# Binding a helical face and strand edge of acyl-coenzyme A thioesterase 13

An exposed strand edge offers backbone groups that need hydrogen-bond partners, while the helices beside it present a mixture of greasy and polar side chains. A binder has to suit both with one fold. That is the problem at this site on acyl-coenzyme A thioesterase 13 from Brassicaceae, approached here with a 64-residue minibinder. All structures and binding changes below are computed, not measured.

Target sequence: MFLFILEGLQVIHVGRGIVRCKLTVTHHVLNEDGTLHTAAIGVLMELMGAIAIYSAGGSHTSVDLNYSLYSTAKIQEEIKIEARVVGKRSENLNSAIIEIRREYEEELIATGRLWMSLLKTPFSLNVKHNGVDQVSKL

Starting binder: MSDLEPLLRALRNILDAIAKASAEADRLMKEEGAPVRVTIRRIDADPDDDPGDPPWPVEVEVLD

A model of the two together, with the target as the first chain:
Amino acid sequence: MFLFILEGLQVIHVGRGIVRCKLTVTHHVLNEDGTLHTAAIGVLMELMGAIAIYSAGGSHTSVDLNYSLYSTAKIQEEIKIEARVVGKRSENLNSAIIEIRREYEEELIATGRLWMSLLKTPFSLNVKHNGVDQVSKL
Amino acid sequence: MSDLEPLLRALRNILDAIAKASAEADRLMKEEGAPVRVTIRRIDADPDDDPGDPPWPVEVEVLD
Repeated sequence: MFLFILEGLQVIHVGRGIVRCKLTVTHHVLNEDGTLHTAAIGVLMELMGAIAIYSAGGSHTSVDLNYSLYSTAKIQEEIKIEARVVGKRSENLNSAIIEIRREYEEELIATGRLWMSLLKTPFSLNVKHNGVDQVSKL
Repeated sequence: MSDLEPLLRALRNILDAIAKASAEADRLMKEEGAPVRVTIRRIDADPDDDPGDPPWPVEVEVLD
């Protein structure tokens, strides 16, 4: 399921502290009753929130994730996911809100908030891969 | 991809809690026919603690 979410995401916009994607619901991400699996929604909350926070700078680790599930989606439906950093930027805790909606009906499927803690260790590119997979970084 | 490694690590640390929350959320939404809220919080994060040590507590509740 996780890998199929990554393959299926279409990035619409990435800015500083904001990301918008869409996803077409396929059979790979369905629950047994033919609806979008709530586990897929949970993964989207964490992934999209983390992308938004990282796009505003600094390596972070998750501290708190909460989300509300109002509805779901069916196969072949298109959902929009928007994640946006909220609040004053902090050297300790930063957060993003995440909204998931059906594209055409604007029905809210789920909303969430991710809190992440800033890591003090400097982020660096992996420079120890001499002659191994250098192209995969870009 | 080293550029994706921090994101994958953040997700991997919480994936088990998401899976547990999903199972309970699915059950409650079906049985109660109502919206559900999931809360996943790392227990008392100490700066000296390893981020992946204890399981993340999960709370799932029905919304009105």

The binder's first helix lies along the target's helical face, and its first strand pairs with target residues V63, L65, Y67 and L69. Each variant is made from the current lead, initially this starting binder, and compared with it.

## The paired strand

We begin with V to Y at position 38, where the valine rests against target Y67 and shares backbone hydrogen bonding with it. The mutation is predicted to be severely damaging. The binder can no longer be placed reliably, so there are no new contacts to read. A phenol ring is probably too large for this spot.

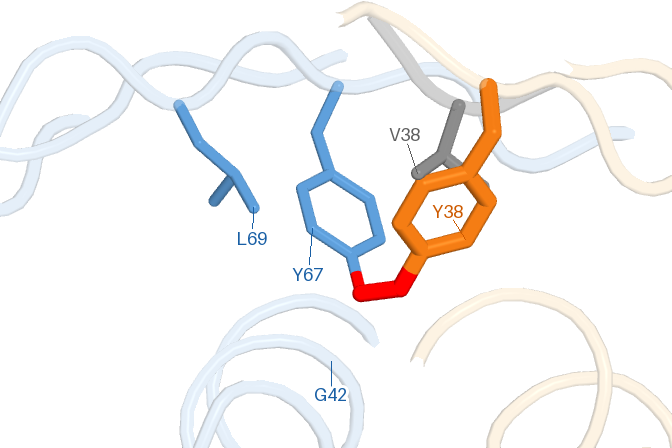
V to Y at position 38, with the old side chain gray, the new one orange, and target G42, Y67 and L69 blue. Only one of the repeated predictions is pictured each time, with dashes for its possible hydrogen bonds; some don't hold up in repeat predictions, and the text doesn't count them.

Next door, T to K at position 39 replaces a threonine that touches target N66. This is predicted to be tolerated, with no gain, so the current lead stays. Lysine keeps the N66 contact. Side chains alternate sides along a strand, so this one plausibly has more room than its neighbor.

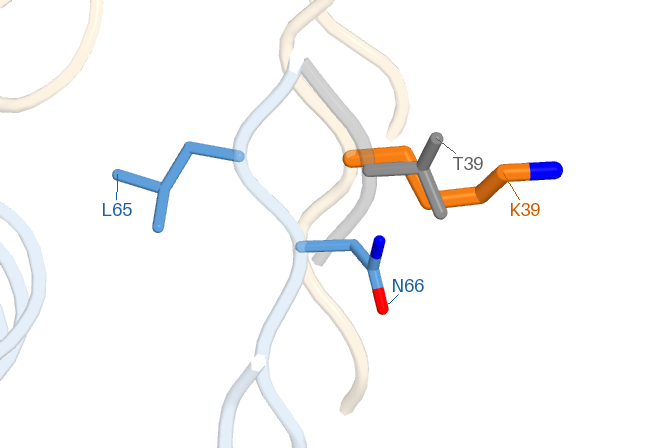
T to K at position 39, beside target L65 and N66.

One variant combines S to T at position 2 with R to W at position 42. The loop serine has no regular partner, while the arginine's backbone bonds to target V63. Together they are predicted to be damaging. Tryptophan keeps that bond and spreads over target S62 through L65, but the binder shifts and its L7 leaves target A50, I51 and Y54. The indole's bulk is a plausible cause, though neither mutation is tested alone.

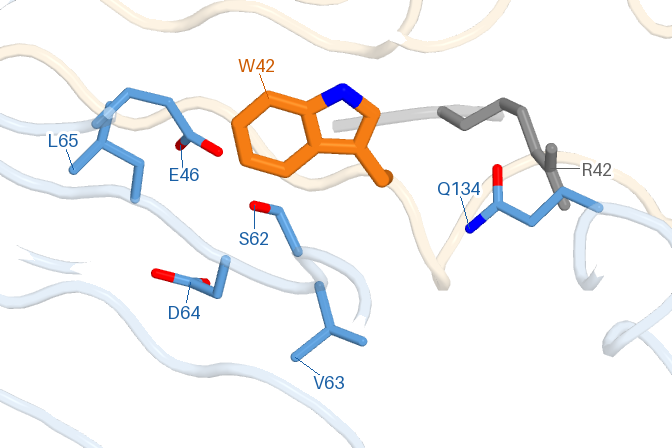
R to W at position 42 near target E46 and S62 through L65, with the old binder overlaid on the new pose.

R to L at position 42 replaces the same backbone-paired arginine, and the prediction is neutral. Leucine preserves the pairing and touches target S62 and V63. Binder L7 loses the same contacts as before, which suggests that this loss alone costs little.

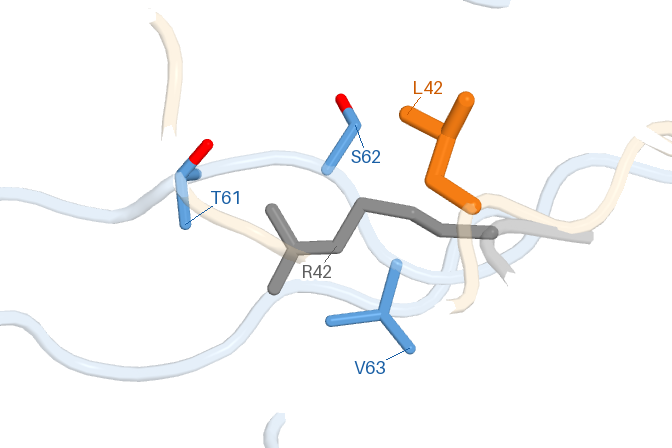
R to L at position 42, with target T61, S62 and V63.

## Where the helical face meets the strand

In the first helix, I to W at position 14 changes a residue lying against target E46 and L65. The result is predicted to be highly damaging. Tryptophan hydrogen-bonds to target E46 and touches S62, D64 and L65, yet the binder moves and its L7 again lifts away. The ring likely wins its contacts by disturbing the fit of the whole helix.

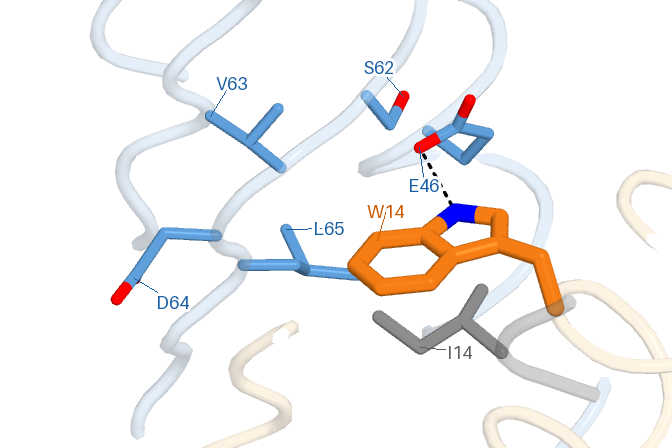
I to W at position 14, among target E46 and S62 through L65.

On the second strand, W to F at position 56 trims a ring that covers target S62 and V63. Predicted binding is essentially unchanged. Phenylalanine retains only target S62, and binder L7 trades its usual partners for target L119. The full indole seems dispensable.

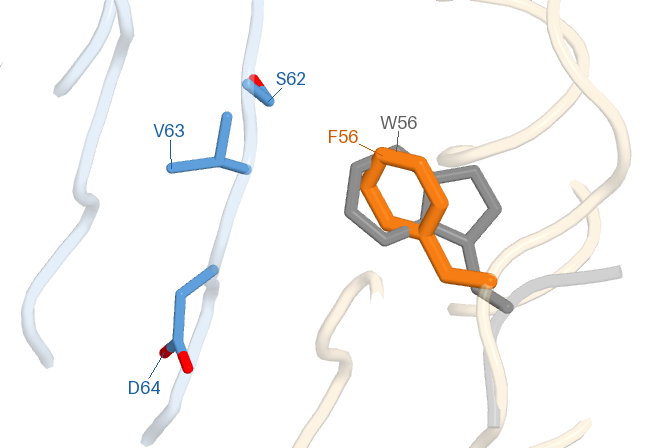
W to F at position 56, near target S62, V63 and D64.

L to Y at position 11 comes together with I to E at position 40. The leucine nestles among target F2, V43 and E46, and the isoleucine both touches and pairs with target L65. This variant is predicted to be severely damaging. Tyrosine finds no lasting contact, glutamate keeps only the backbone pairing, and the binder shifts. A new salt bridge from binder R42 to target E46 does not compensate. Adding polarity at these hydrophobic contacts probably hurts, but the blame cannot be divided between the mutations.

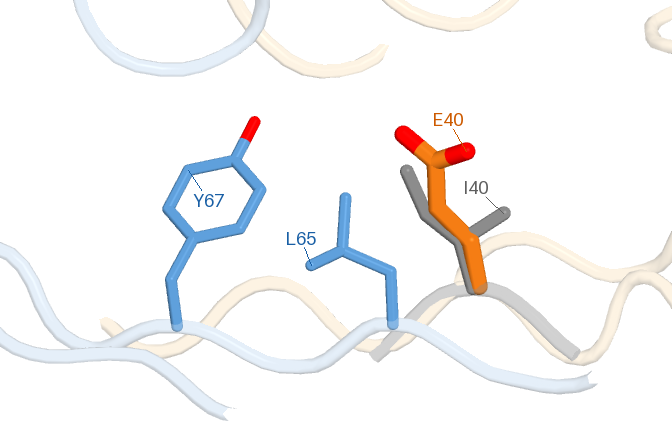
I to E at position 40, with target L65 and Y67.

## The helix ends and the periphery

Late in the first helix, K to R at position 30 alters a lysine that only grazes target D33. The swap is predicted to be tolerated, without benefit. Arginine has no consistent partner, so this charge probably contributes little.

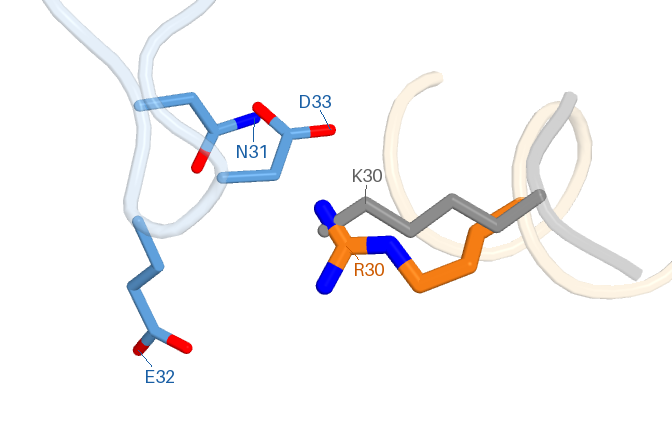
K to R at position 30, near target N31, E32 and D33.

P to A at position 57 removes a second-strand proline with no sustained target contact. It is predicted to be advantageous, and this variant becomes the current lead. Alanine does not engage the target either, so contacts do not explain the gain. Restoring a backbone NH and freeing the backbone angles may help the strand form.

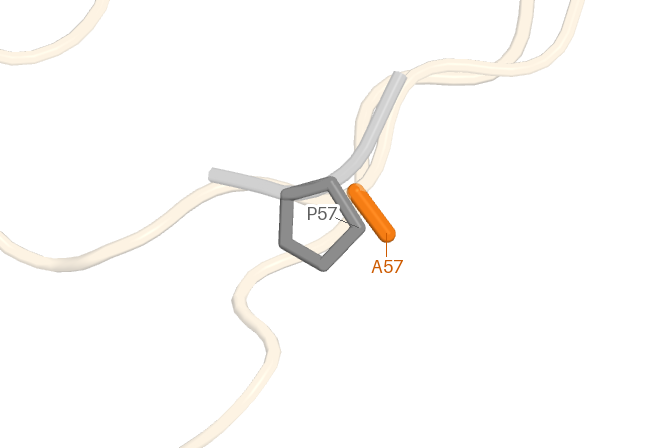
P to A at position 57, with no target residue close enough to draw.

With binder A57 carried forward, D to E at position 26 lengthens a helix side chain that hydrogen-bonds to target N31 and T38. The modelled effect is neutral. Glutamate keeps both partners and adds bonds to target H37 and the T38 backbone. The cost of ordering a longer side chain may offset them.

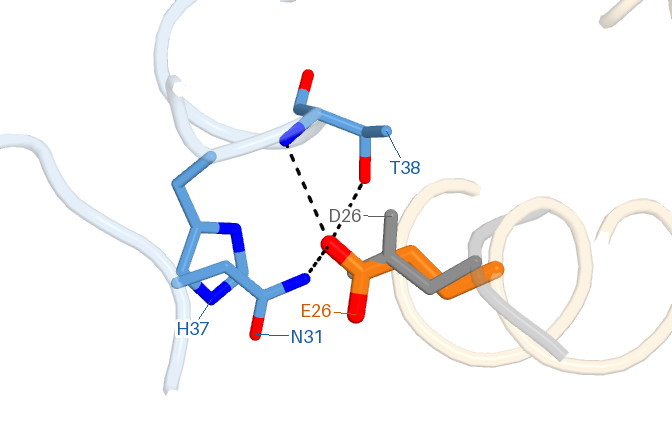
D to E at position 26, with target N31, H37 and T38.

At the helix's other end, L to Y at position 7 replaces a leucine seated on target A50, I51 and Y54. Tyrosine is predicted to be tolerated, although it leaves that patch and merely brushes target L119. Again, leucine's contacts here appear easy to give up.

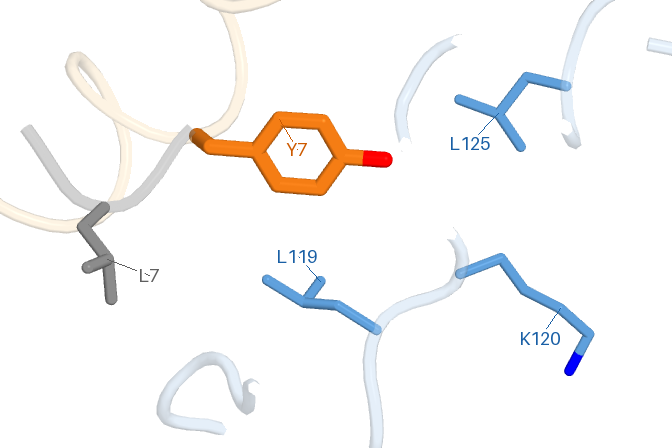
L to Y at position 7 near target L119, K120 and L125, with the old binder overlaid on the new pose.

E to F at position 32 changes a helix residue that has no regular target partner. Predicted binding holds level. Phenylalanine finds no partner either, presumably because it lies outside the interface.

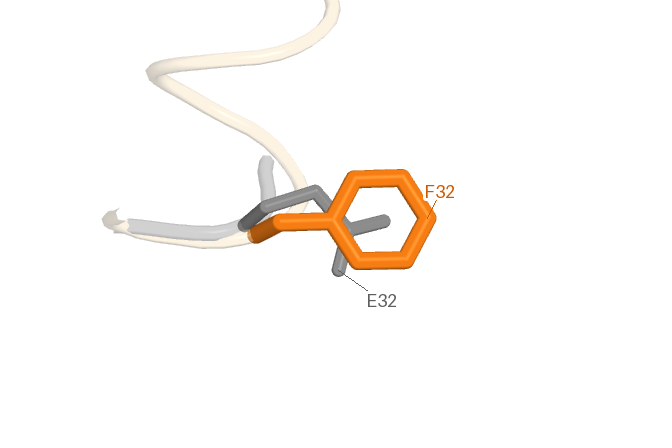
E to F at position 32, with no target residue within drawing range.

D to E at position 26 returns alongside I to M at position 40. The aspartate bonds to target N31 and T38, and the isoleucine lies against target L65. The pair is predicted to be tolerated and is not kept. Glutamate makes its extra bonds again, while methionine preserves both packing and pairing with target L65. Position 40 seems able to accept another hydrophobic chain.

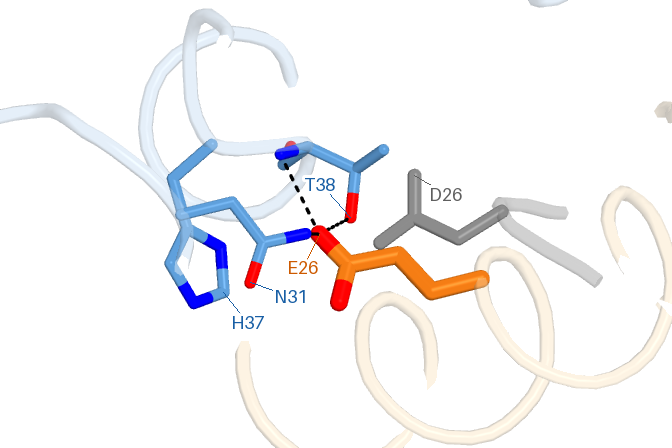
D to E at position 26 in the double variant, beside target N31, H37 and T38.

In a binder loop, P to I at position 51 replaces another proline that does not engage the target. This time the prediction is neutral, and the current lead stands. Isoleucine also stays clear of the target, and removing a proline is evidently no general recipe.

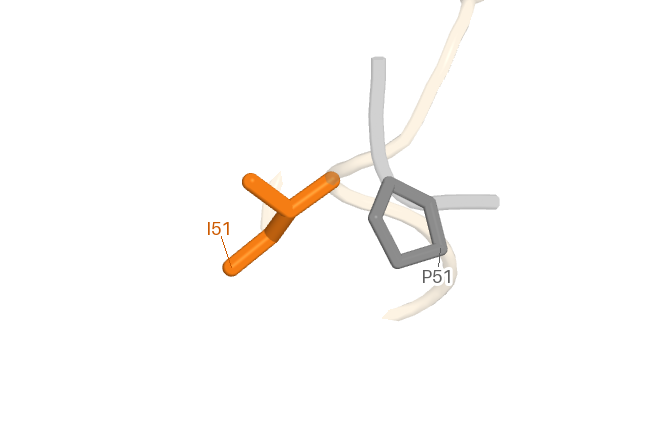
P to I at position 51, with the old binder overlaid on the new pose and no target residue near enough to draw.

## Along the helix's contact face

I to T at position 18 changes a mid-helix residue that, in the current lead, sits against target G42 and V43. It is predicted to be strongly damaging. Threonine retains only target G42, and binder V36 and I40 lose their packing against target L69 and L65. Glycine has no side chain, so covering it probably takes more hydrophobic reach than the smaller, polar threonine offers.

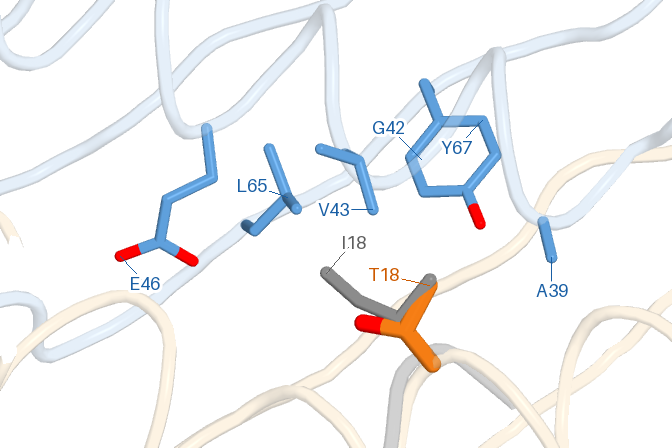
I to T at position 18, among target A39, G42, V43, E46, L65 and Y67.

P to A at position 6 is paired with A to E at position 21. The proline leans on target Y54, and the alanine lightly touches target Y67. The combination is predicted to be damaging. Neither new residue holds a contact, and binder S22 loses its bond to the target A39 backbone. Either the lost proline packing or a charge beside target Y67 could be responsible.

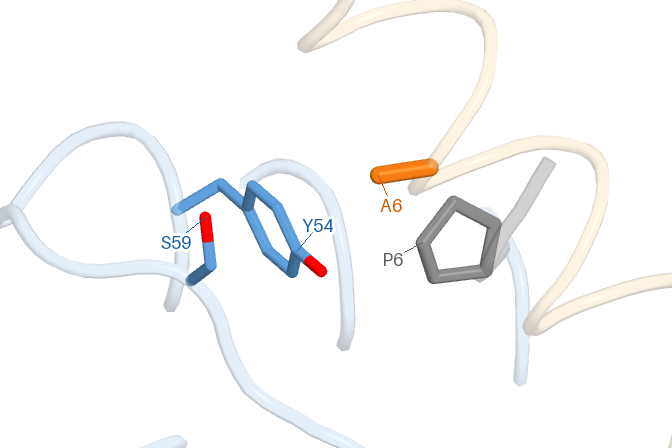
P to A at position 6, near target Y54 and S59.

Another variant joins L to V at position 7 with P to I at position 51. The leucine contacts target A50, I51 and Y54, while the proline has no partner. This pair is predicted to be advantageous, and both mutations enter the current lead. Valine keeps the patch and adds target L47, whereas the new isoleucine stays unengaged. Since the loop mutation was neutral alone, a snugger fit of the compact valine is the likelier cause, though the two could cooperate.

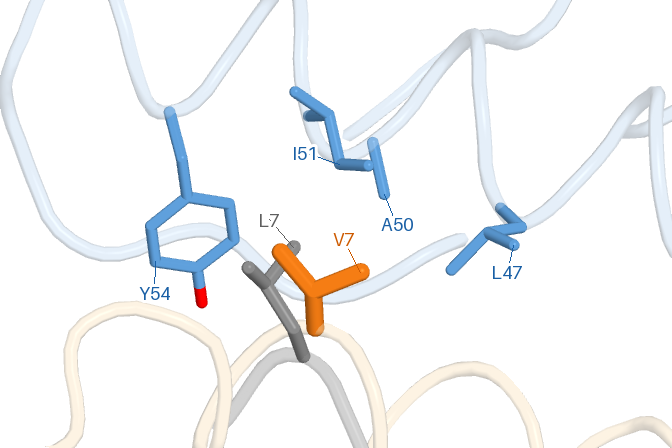
L to V at position 7, with target L47, A50, I51 and Y54.

A to K at position 10 enlarges a residue that just skims target E46, S62 and M116. Lysine is predicted to be damaging here. It touches target T61 and forms no salt bridge with target E46. Meanwhile binder V7 loses target I51, and binder S22 loses a hydrogen bond to target T38. The long, charged chain may unsettle the helix in a confined space.

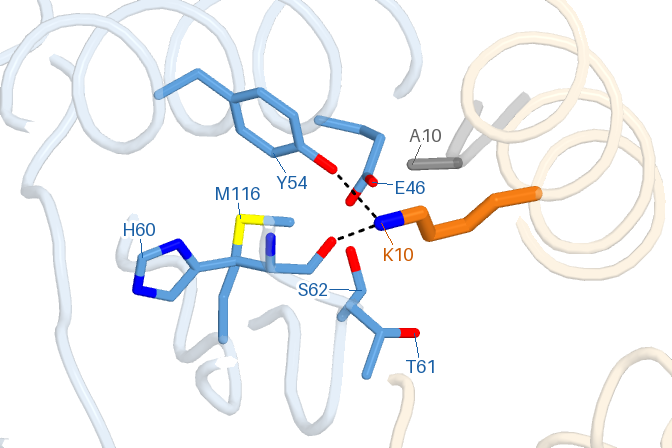
A to K at position 10, among target E46, Y54, H60, T61, S62 and M116.

D to E at position 26 is also combined with E to F at position 32. The aspartate bonds to target N31 and T38, and the original glutamate has no lasting contact. As with each alone, the predicted effect is neutral, so neither is adopted. Binder E26 again reaches target H37 and the T38 backbone, while binder F32 remains free. Aspartate apparently already serves this polar patch adequately.

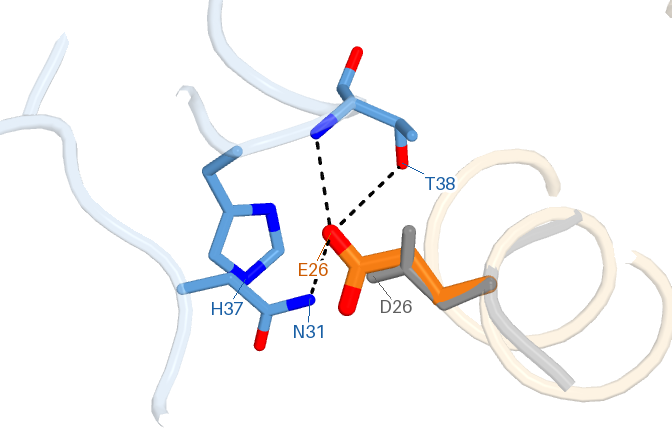
D to E at position 26, shown against target N31, H37 and T38.

## The whole interface

The best design carries L to V at position 7, P to I at position 51 and P to A at position 57. Together these are predicted to be strongly advantageous over the start, and the interface is modelled with confidence.

Final binder: MSDLEPVLRALRNILDAIAKASAEADRLMKEEGAPVRVTIRRIDADPDDDIGDPPWAVEVEVLD

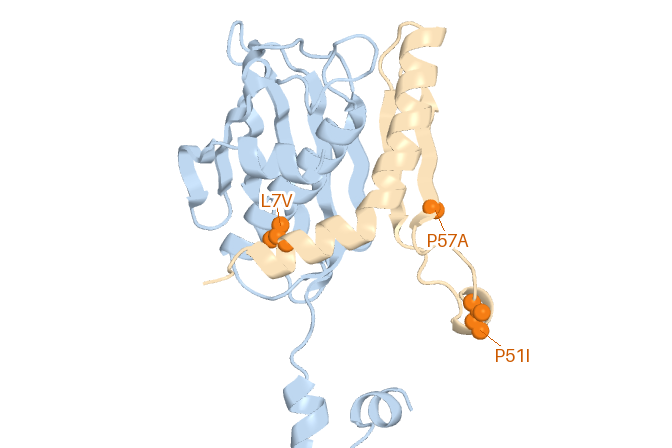
The final complex, with the target pale blue, the binder pale orange and side chains that differ from the start as orange spheres.

The predictions favor a helix with a closely fitted aliphatic face. Binder V7 suits the patch formed by target L47, A50, I51 and Y54, although this position is forgiving. The middle looks stricter: binder L11 meets target F2, V43 and E46, binder I14 meets target E46 and L65, and binder I18 covers target G42 and L65. Alanine is preferred to lysine at position 10. Farther along, the helix needs hydrogen-bonding side chains, with serine at 22 and either acidic residue at 26 addressing the region of target N31, H37 and T38.

Beside the helix, the predictions favor a strand paired through binder positions 36, 38, 40 and 42, with a compact valine at 38 and a hydrophobic residue at 40. They argue against large aromatics at 14 and 38 and a small polar residue at 18. Less certainly, because those mutations came in pairs, they disfavor tryptophan at 42, added polarity at 11, 21 or 40, and loss of proline at 6. Extra contacts alone do not reliably improve predicted binding, while a residue away from the target, such as alanine at 57, can still matter.